# Designing a minibinder against a Tox-PL-2 domain

The target was a Tox-PL-2 domain-containing protein from Scytonema hofmannii.

Target sequence: MSDIVNSFKPNNNLKCVECAQKIEDYLKEKNIRGERVELNTPRLTPYDDNIYDDSLPQGSDAISENGHHRGIEITVNGERKVFDNHHPDGVPTEQWKNNLVFDSKIRLGAIFIEERYRF

Starting binder: NALKERTRALVRDFVGSQFDVALHRVRRYAERNGDHGSTEEELIREAKRVMTKKKGSYVKRFEKLKAKGYGQLITVEEFLEELDALLRQ

Here is the predicted structure of the unmutated complex.
Amino acid sequence: MSDIVNSFKPNNNLKCVECAQKIEDYLKEKNIRGERVELNTPRLTPYDDNIYDDSLPQGSDAISENGHHRGIEITVNGERKVFDNHHPDGVPTEQWKNNLVFDSKIRLGAIFIEERYRF
Amino acid sequence: NALKERTRALVRDFVGSQFDVALHRVRRYAERNGDHGSTEEELIREAKRVMTKKKGSYVKRFEKLKAKGYGQLITVEEFLEELDALLRQ
Repeated sequence: MSDIVNSFKPNNNLKCVECAQKIEDYLKEKNIRGERVELNTPRLTPYDDNIYDDSLPQGSDAISENGHHRGIEITVNGERKVFDNHHPDGVPTEQWKNNLVFDSKIRLGAIFIEERYRF
Repeated sequence: NALKERTRALVRDFVGSQFDVALHRVRRYAERNGDHGSTEEELIREAKRVMTKKKGSYVKRFEKLKAKGYGQLITVEEFLEELDALLRQ
């Protein structure tokens, strides 16, 4: 799993769809069940196309420029974790969502529109 | 003129949005590292320091915003004037 995510480095930013697809394909081949988690901002402001990840170094660029981000959730040792193009070792799911920032979340208290696809 | 003033207002709003995001991220970074003693003024100063160090990234973000149709009438130089004004406060 981490090898798949690390294979996108150093140019891994903005590749959430491609990375998530490769993780999902790998898990399907290994018969490991999980969910693809897709997040979209509600686009309440023109700046909501940009999503930032608080877990990355200070001043890092947006991880999305179209208001969409996704990752793969599986259960690891009884804990639900999401793996995305920036997190080869996974992040607890609620921490992953809490770390993602967009303008209307900060200025208006908005939340992501979340869709989940089991595999 | 009215069109120019509206465009300057959009640039100021964009710079404000970028500062609010930067300040939030600095605050979260401090919290993650157990720093609950920083004042709001100290966090603001740190956000401005980070933004200043990464100024080229904010130019790129502004250029991408223009490509989407926002703020097209404002030059990068005018954007930098607004950004610098915020950072000097």

All structures and binding outcomes here came from prediction rather than measurement.

## Contacts with target Y47, Y52 and the Q58 loop

Trial 1 combined L10P, F14R and K54R, and predicted binding fell sharply. In the starting binder, L10 had grazed target Y47, F14 had rested against that ring, and K54 had lain against target G59. The variant could not be placed on the target with confidence. Proline may have disrupted helix 1, or the aromatic contact may have been missed, but the edits could not be judged separately.

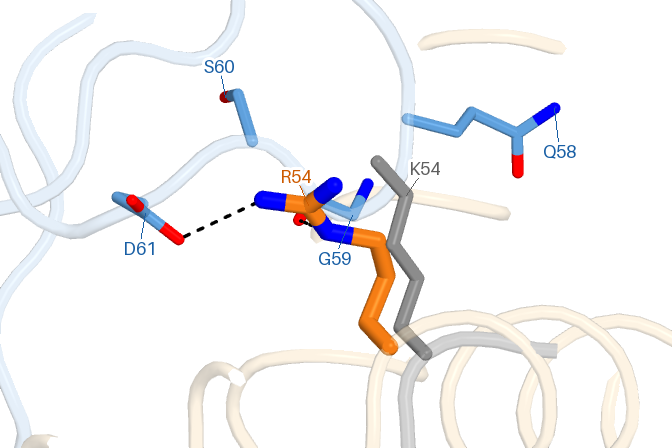
K54R near target Q58, G59, S60 and D61, with the old side chain gray, the new one orange and target residues blue. Dashes in these pictures mark polar contacts in a single prediction; the text goes by what most predictions agree on, which may be fewer bonds.

In trial 2, the V21I variant showed better predicted binding and became the parent sequence. Both side chains met target Y52 from helix 1, and the larger isoleucine plausibly filled that space better. Binder R25 also gained a hydrogen bond to the backbone of target P57, while binder K54 eased away from target G59.

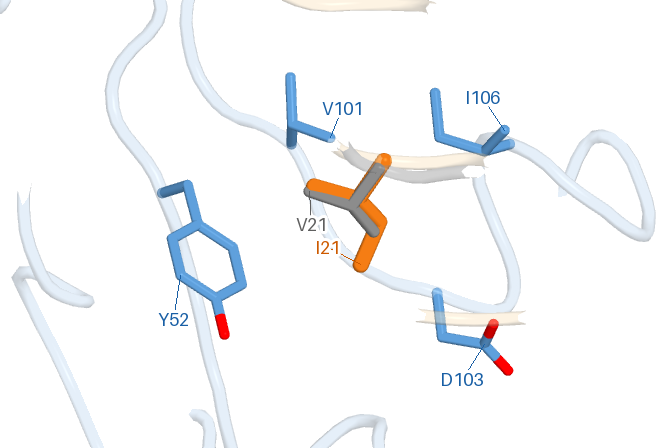
V21I among target Y52, V101, D103 and I106.

Trial 3, K54R alone, left the modelled binder holding the target about as tightly. On helix 2, lysine had only brushed target Q58 and G59, whereas arginine settled against G59. That contact apparently added little, and the edit was not kept.

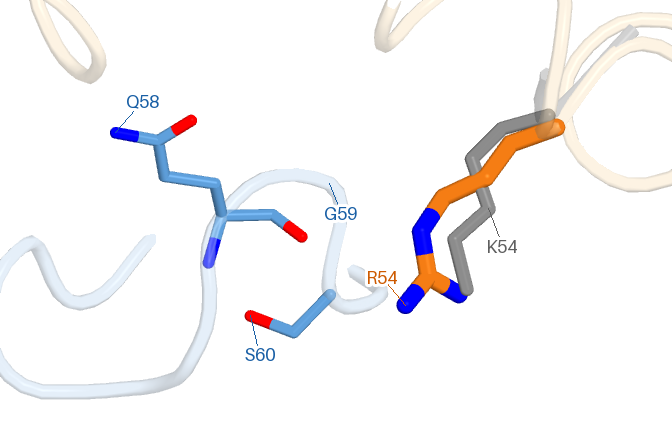
K54R beside target Q58, G59 and S60.

According to the prediction, trial 4's I21F, Y29L and R61Y made the binder much worse at holding the target. F21 reached beyond target Y52 to F102, D103 and I106, but L29 retained little of the tyrosine's contact with target Q58. Y61 bonded to target N50, giving up arginine's hydrogen bonds to target Y52 and S60. Broader contact at one position did not guarantee a better interface.

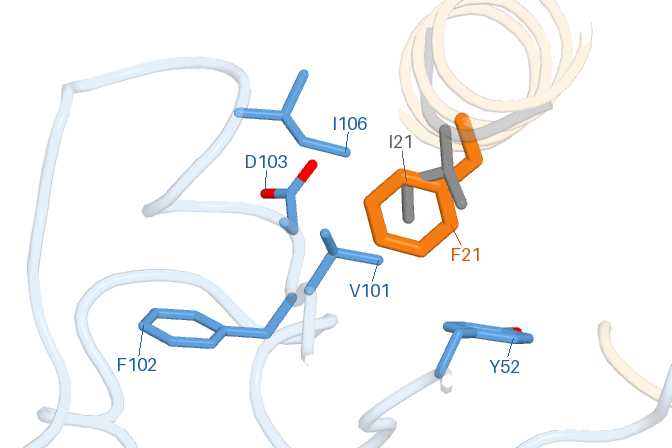
I21F among target Y52, V101, F102, D103 and I106.

Predicted binding after E46A, in trial 5, was essentially unchanged, and the parent sequence stayed. This helix 2 glutamate had only skimmed target Q58, and alanine made no lasting contact, suggesting a peripheral position.

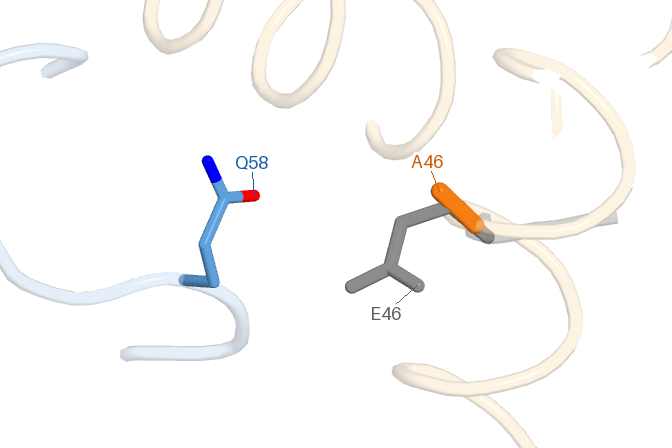
E46A near target Q58.

## Around target P46 and Y47

In trial 6, the variant with D13E, Y29Q and Y70W showed far poorer predicted binding. E13 still touched target Y47 but lost aspartate's hydrogen bond to it and the salt bridge to target R107. Q29 hardly reached target Q58, and W70 shifted from target P46 to Y47. Keeping a charge did not preserve its pairing, though any of these edits could have caused the decline.

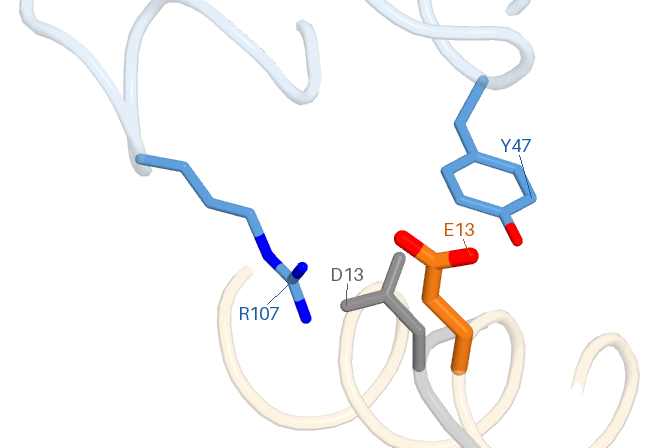
D13E beside target Y47 and R107.

Trial 7, Y70D, left the binder with a weaker predicted grip. The loop tyrosine had lain against target P46, while aspartate found no steady partner, and binder L65 also lost contact with target Y47. A small charged group was probably a poor substitute for a ring against this nonpolar surface.

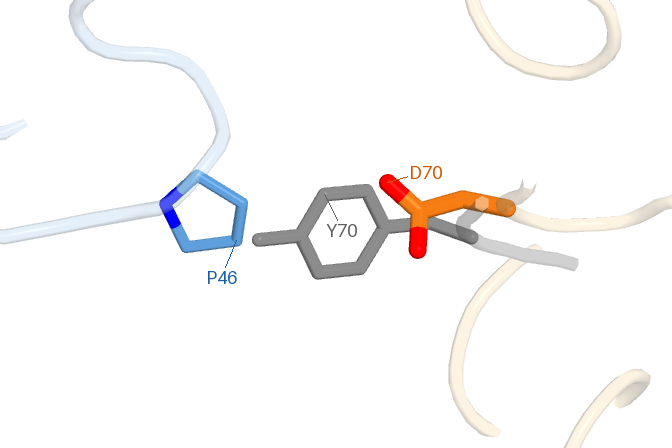
Y70D near target P46.

## Helix 2 and target N50, D61 and E65

According to the prediction, R61Q in trial 8 made the binder no better or worse, and it was not adopted. Glutamine traded arginine's contacts with target Y52 and the S60 backbone for a hydrogen bond to target N50. Meanwhile, binder K54 gained a salt bridge to target D61 and a bond to the G59 backbone, which may have compensated.

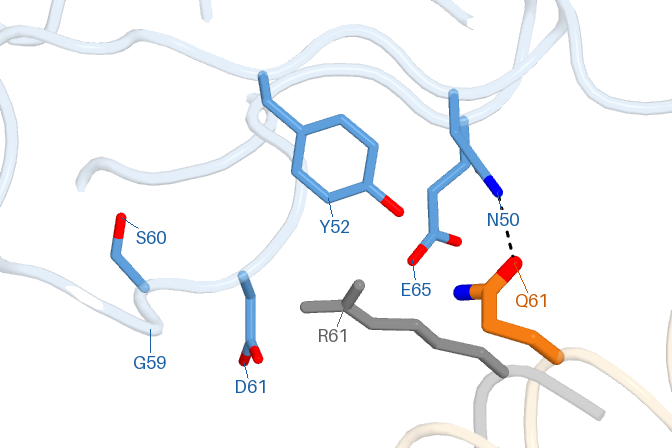
R61Q among target N50, Y52, G59, S60, D61 and E65.

Predicted binding after trial 9's L10E, K54R and K64R was greatly improved, and this variant became the parent sequence. E10, like leucine, only grazed target Y47. R54 hydrogen-bonded to the backbone of target Q58. R64 kept lysine's salt bridge to target E65 and added one to D61, plus a hydrogen bond to N50. Arginine's broad guanidinium group can engage several oxygens at once, which may have suited this acidic patch, although this trial alone could not assign credit.

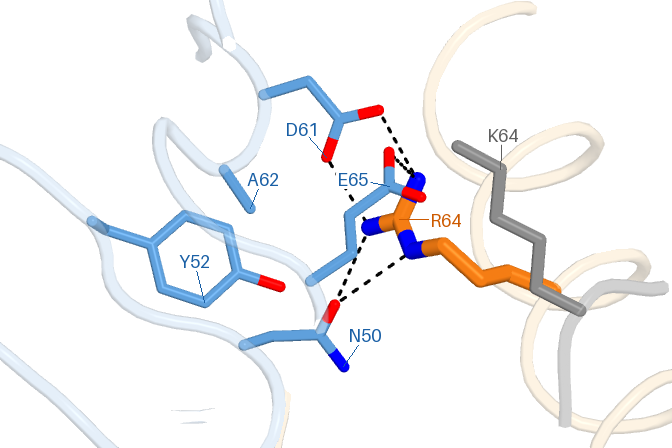
K64R among target N50, Y52, D61, A62 and E65.

## Helix 1 against target Y47

In trial 10, the F14L variant showed much poorer predicted binding. Leucine retained both the contact with target Y47 and the backbone hydrogen bond to it, so the local contacts did not explain the loss. The helix may have sat differently without the ring, since binder Q18, I21 and R25 lost contacts with target Y52, V101 and P57, respectively.

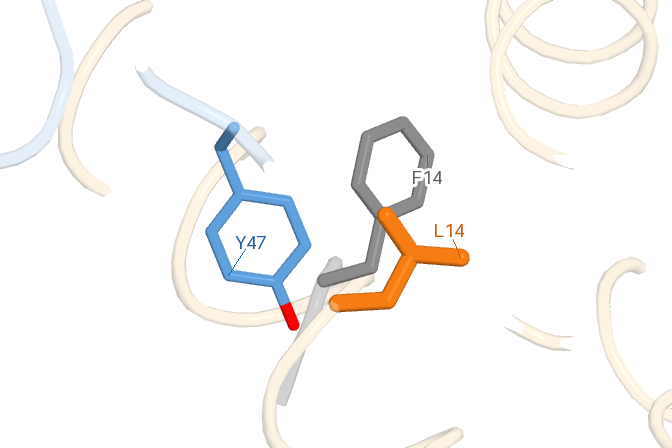
F14L beside target Y47.

Trial 11, S17T, left the modelled binder holding the target far less tightly. Serine had hydrogen-bonded to target D103, whereas threonine pressed against Y47, D103 and R107 without that bond. Binder F14 and Q18 also lost their hydrogen bonds to target Y47 and Y52. The extra methyl group probably crowded a tight site.

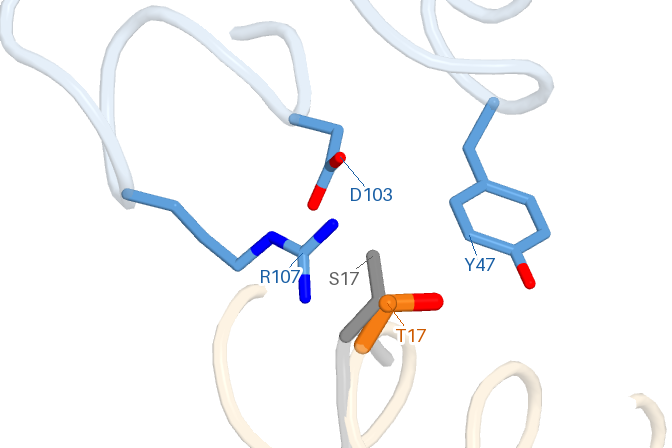
S17T among target Y47, D103 and R107.

## Around target D54

According to the prediction, trial 12's R25I, R54P and R64V made the binder worse at holding the target. R25 had formed a salt bridge with target D54 and hydrogen bonds to D53, P57 and S60, but isoleucine merely leaned on D54. Binder P54 lost hold of the target loop, and V64 scarcely reached target N50 and E65. New salt bridges from binder R32 to target D54 and binder K60 to target D61 may have softened the loss.

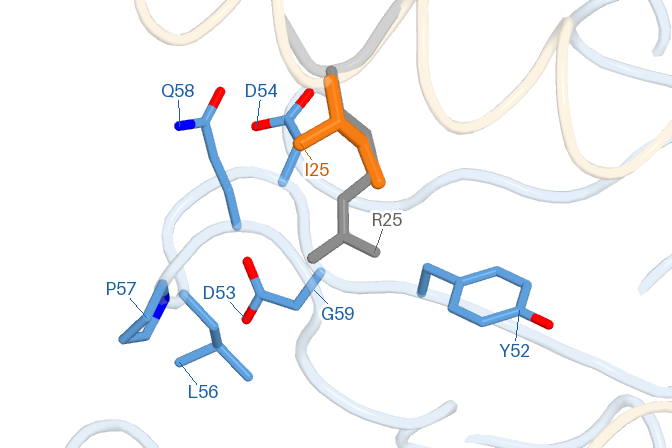
R25I beside target Y52, D53, D54 and the L56–G59 stretch.

Predicted binding after H24E, Y29P and R54Q, in trial 13, was severely reduced. E24 kept histidine's contacts with target V101 and I106 but replaced its hydrogen bond to target D54 with a close approach of like charges. P29 lost target Q58, and binder Q54 no longer bonded to that residue's backbone. Charge repulsion and a proline within helix 1 were both plausible causes.

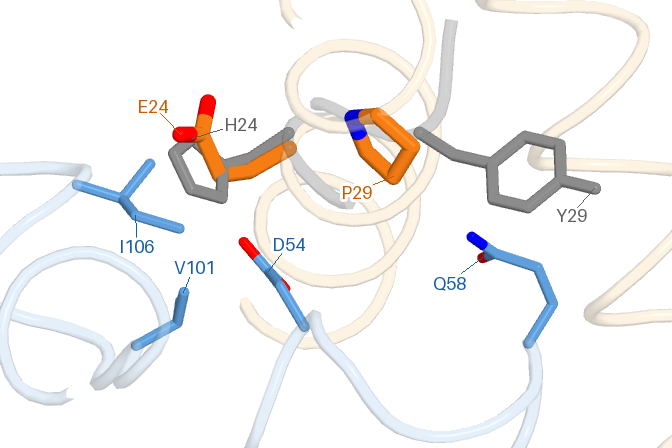
H24E and Y29P near target D54, Q58, V101 and I106.

In trial 14, the variant with R28K, L65A and K68R showed far poorer predicted binding. K28 still touched target D54 but lacked arginine's salt bridge to it and hydrogen bond to target N99. A65 fell short of target Y47, and R68 lost lysine's salt bridge to target D49. Each edit removed an interaction, so none could be singled out.

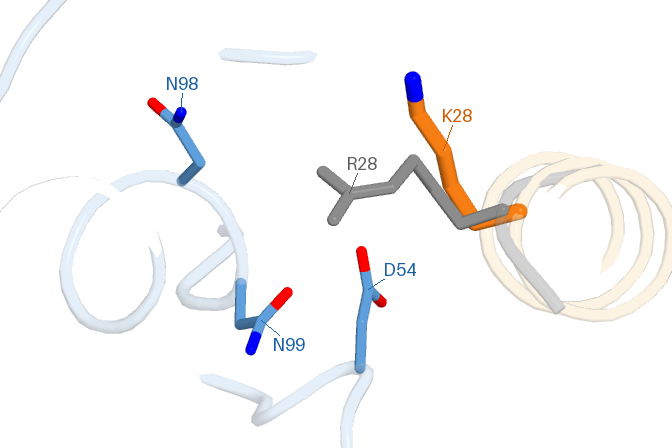
R28K beside target D54, N98 and N99.

## The acidic patch facing helix 2

Trial 15, R61H, left the binder with a far weaker predicted hold. In this parent sequence, R61 formed a salt bridge with target D61 and bonded to the backbone of G59 and S60. The shorter, mostly neutral histidine turned to target N50 instead. Glutamine had made a similar switch harmlessly in trial 8, but before R61 had acquired that salt bridge, so the arginine's value may have depended on its neighbours.

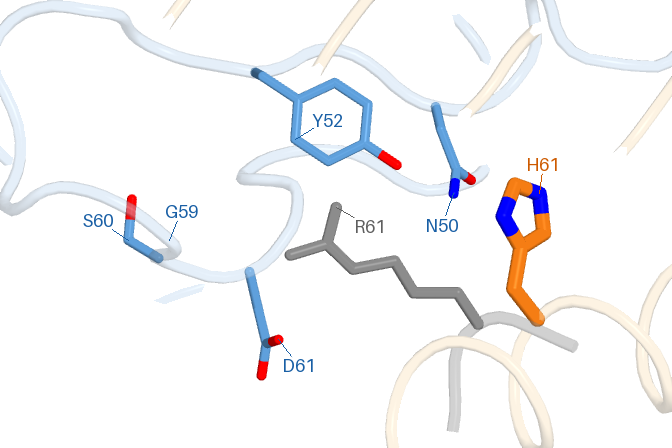
R61H among target N50, Y52, G59, S60 and D61.

According to the prediction, R64K in trial 16 made the binder much worse at holding the target. Lysine kept the salt bridge to target E65 but lost arginine's links to target D61 and N50. This reversal isolated one edit from trial 9 and supported R64 as a major contributor to that gain.

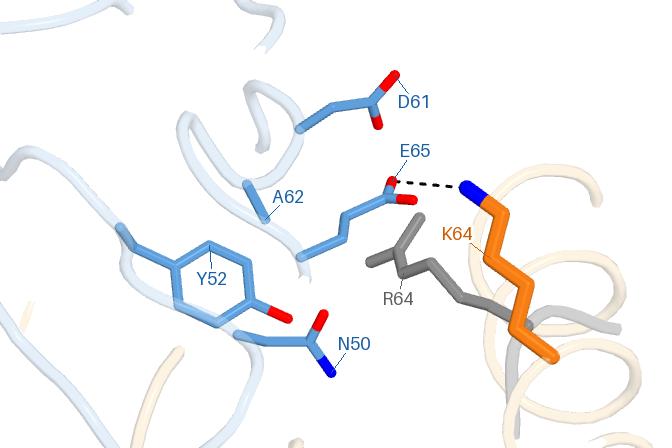
R64K among target N50, Y52, D61, A62 and E65.

## The whole interface

The best design came from trial 9 and carried L10E, V21I, K54R and K64R. Its interface was modelled confidently, and its predicted binding was far better than that of the starting binder.

Final binder: NALKERTRAEVRDFVGSQFDIALHRVRRYAERNGDHGSTEEELIREAKRVMTKRKGSYVKRFERLKAKGYGQLITVEEFLEELDALLRQ

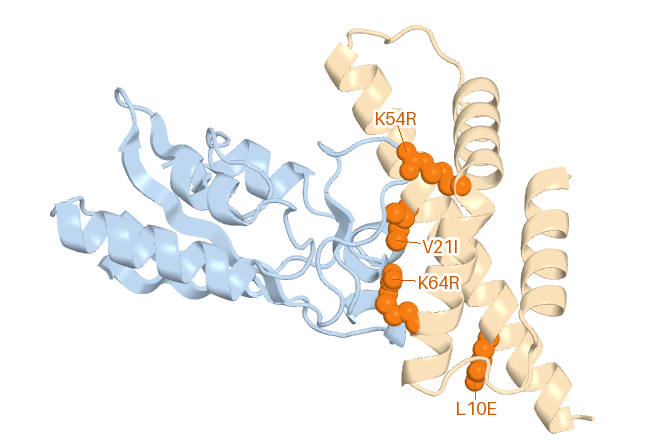
The final complex, with the target pale blue, the binder pale orange and side chains differing from the start as orange spheres.

The predictions favored a close fit around the target's tyrosines: aromatic F14 against Y47, small S17 bonding to D103, isoleucine at binder position 21 against Y52, and a ring at binder position 70 against P46. On the acidic side they favored arginine at binder position 64, spanning target N50, D61 and E65, and alongside it arginine at position 61.

With less certainty, since these positions changed only in groups, they favored keeping binder H24, R25 and R28 around target D54, along with binder D13, Y29, L65 and K68. Binder position 46 tolerated alanine, and the individual worth of E10 and R54 remained unclear. The results argued against helical prolines, an acid facing target D54, extra bulk at binder position 17, and assuming that similar side chains were interchangeable.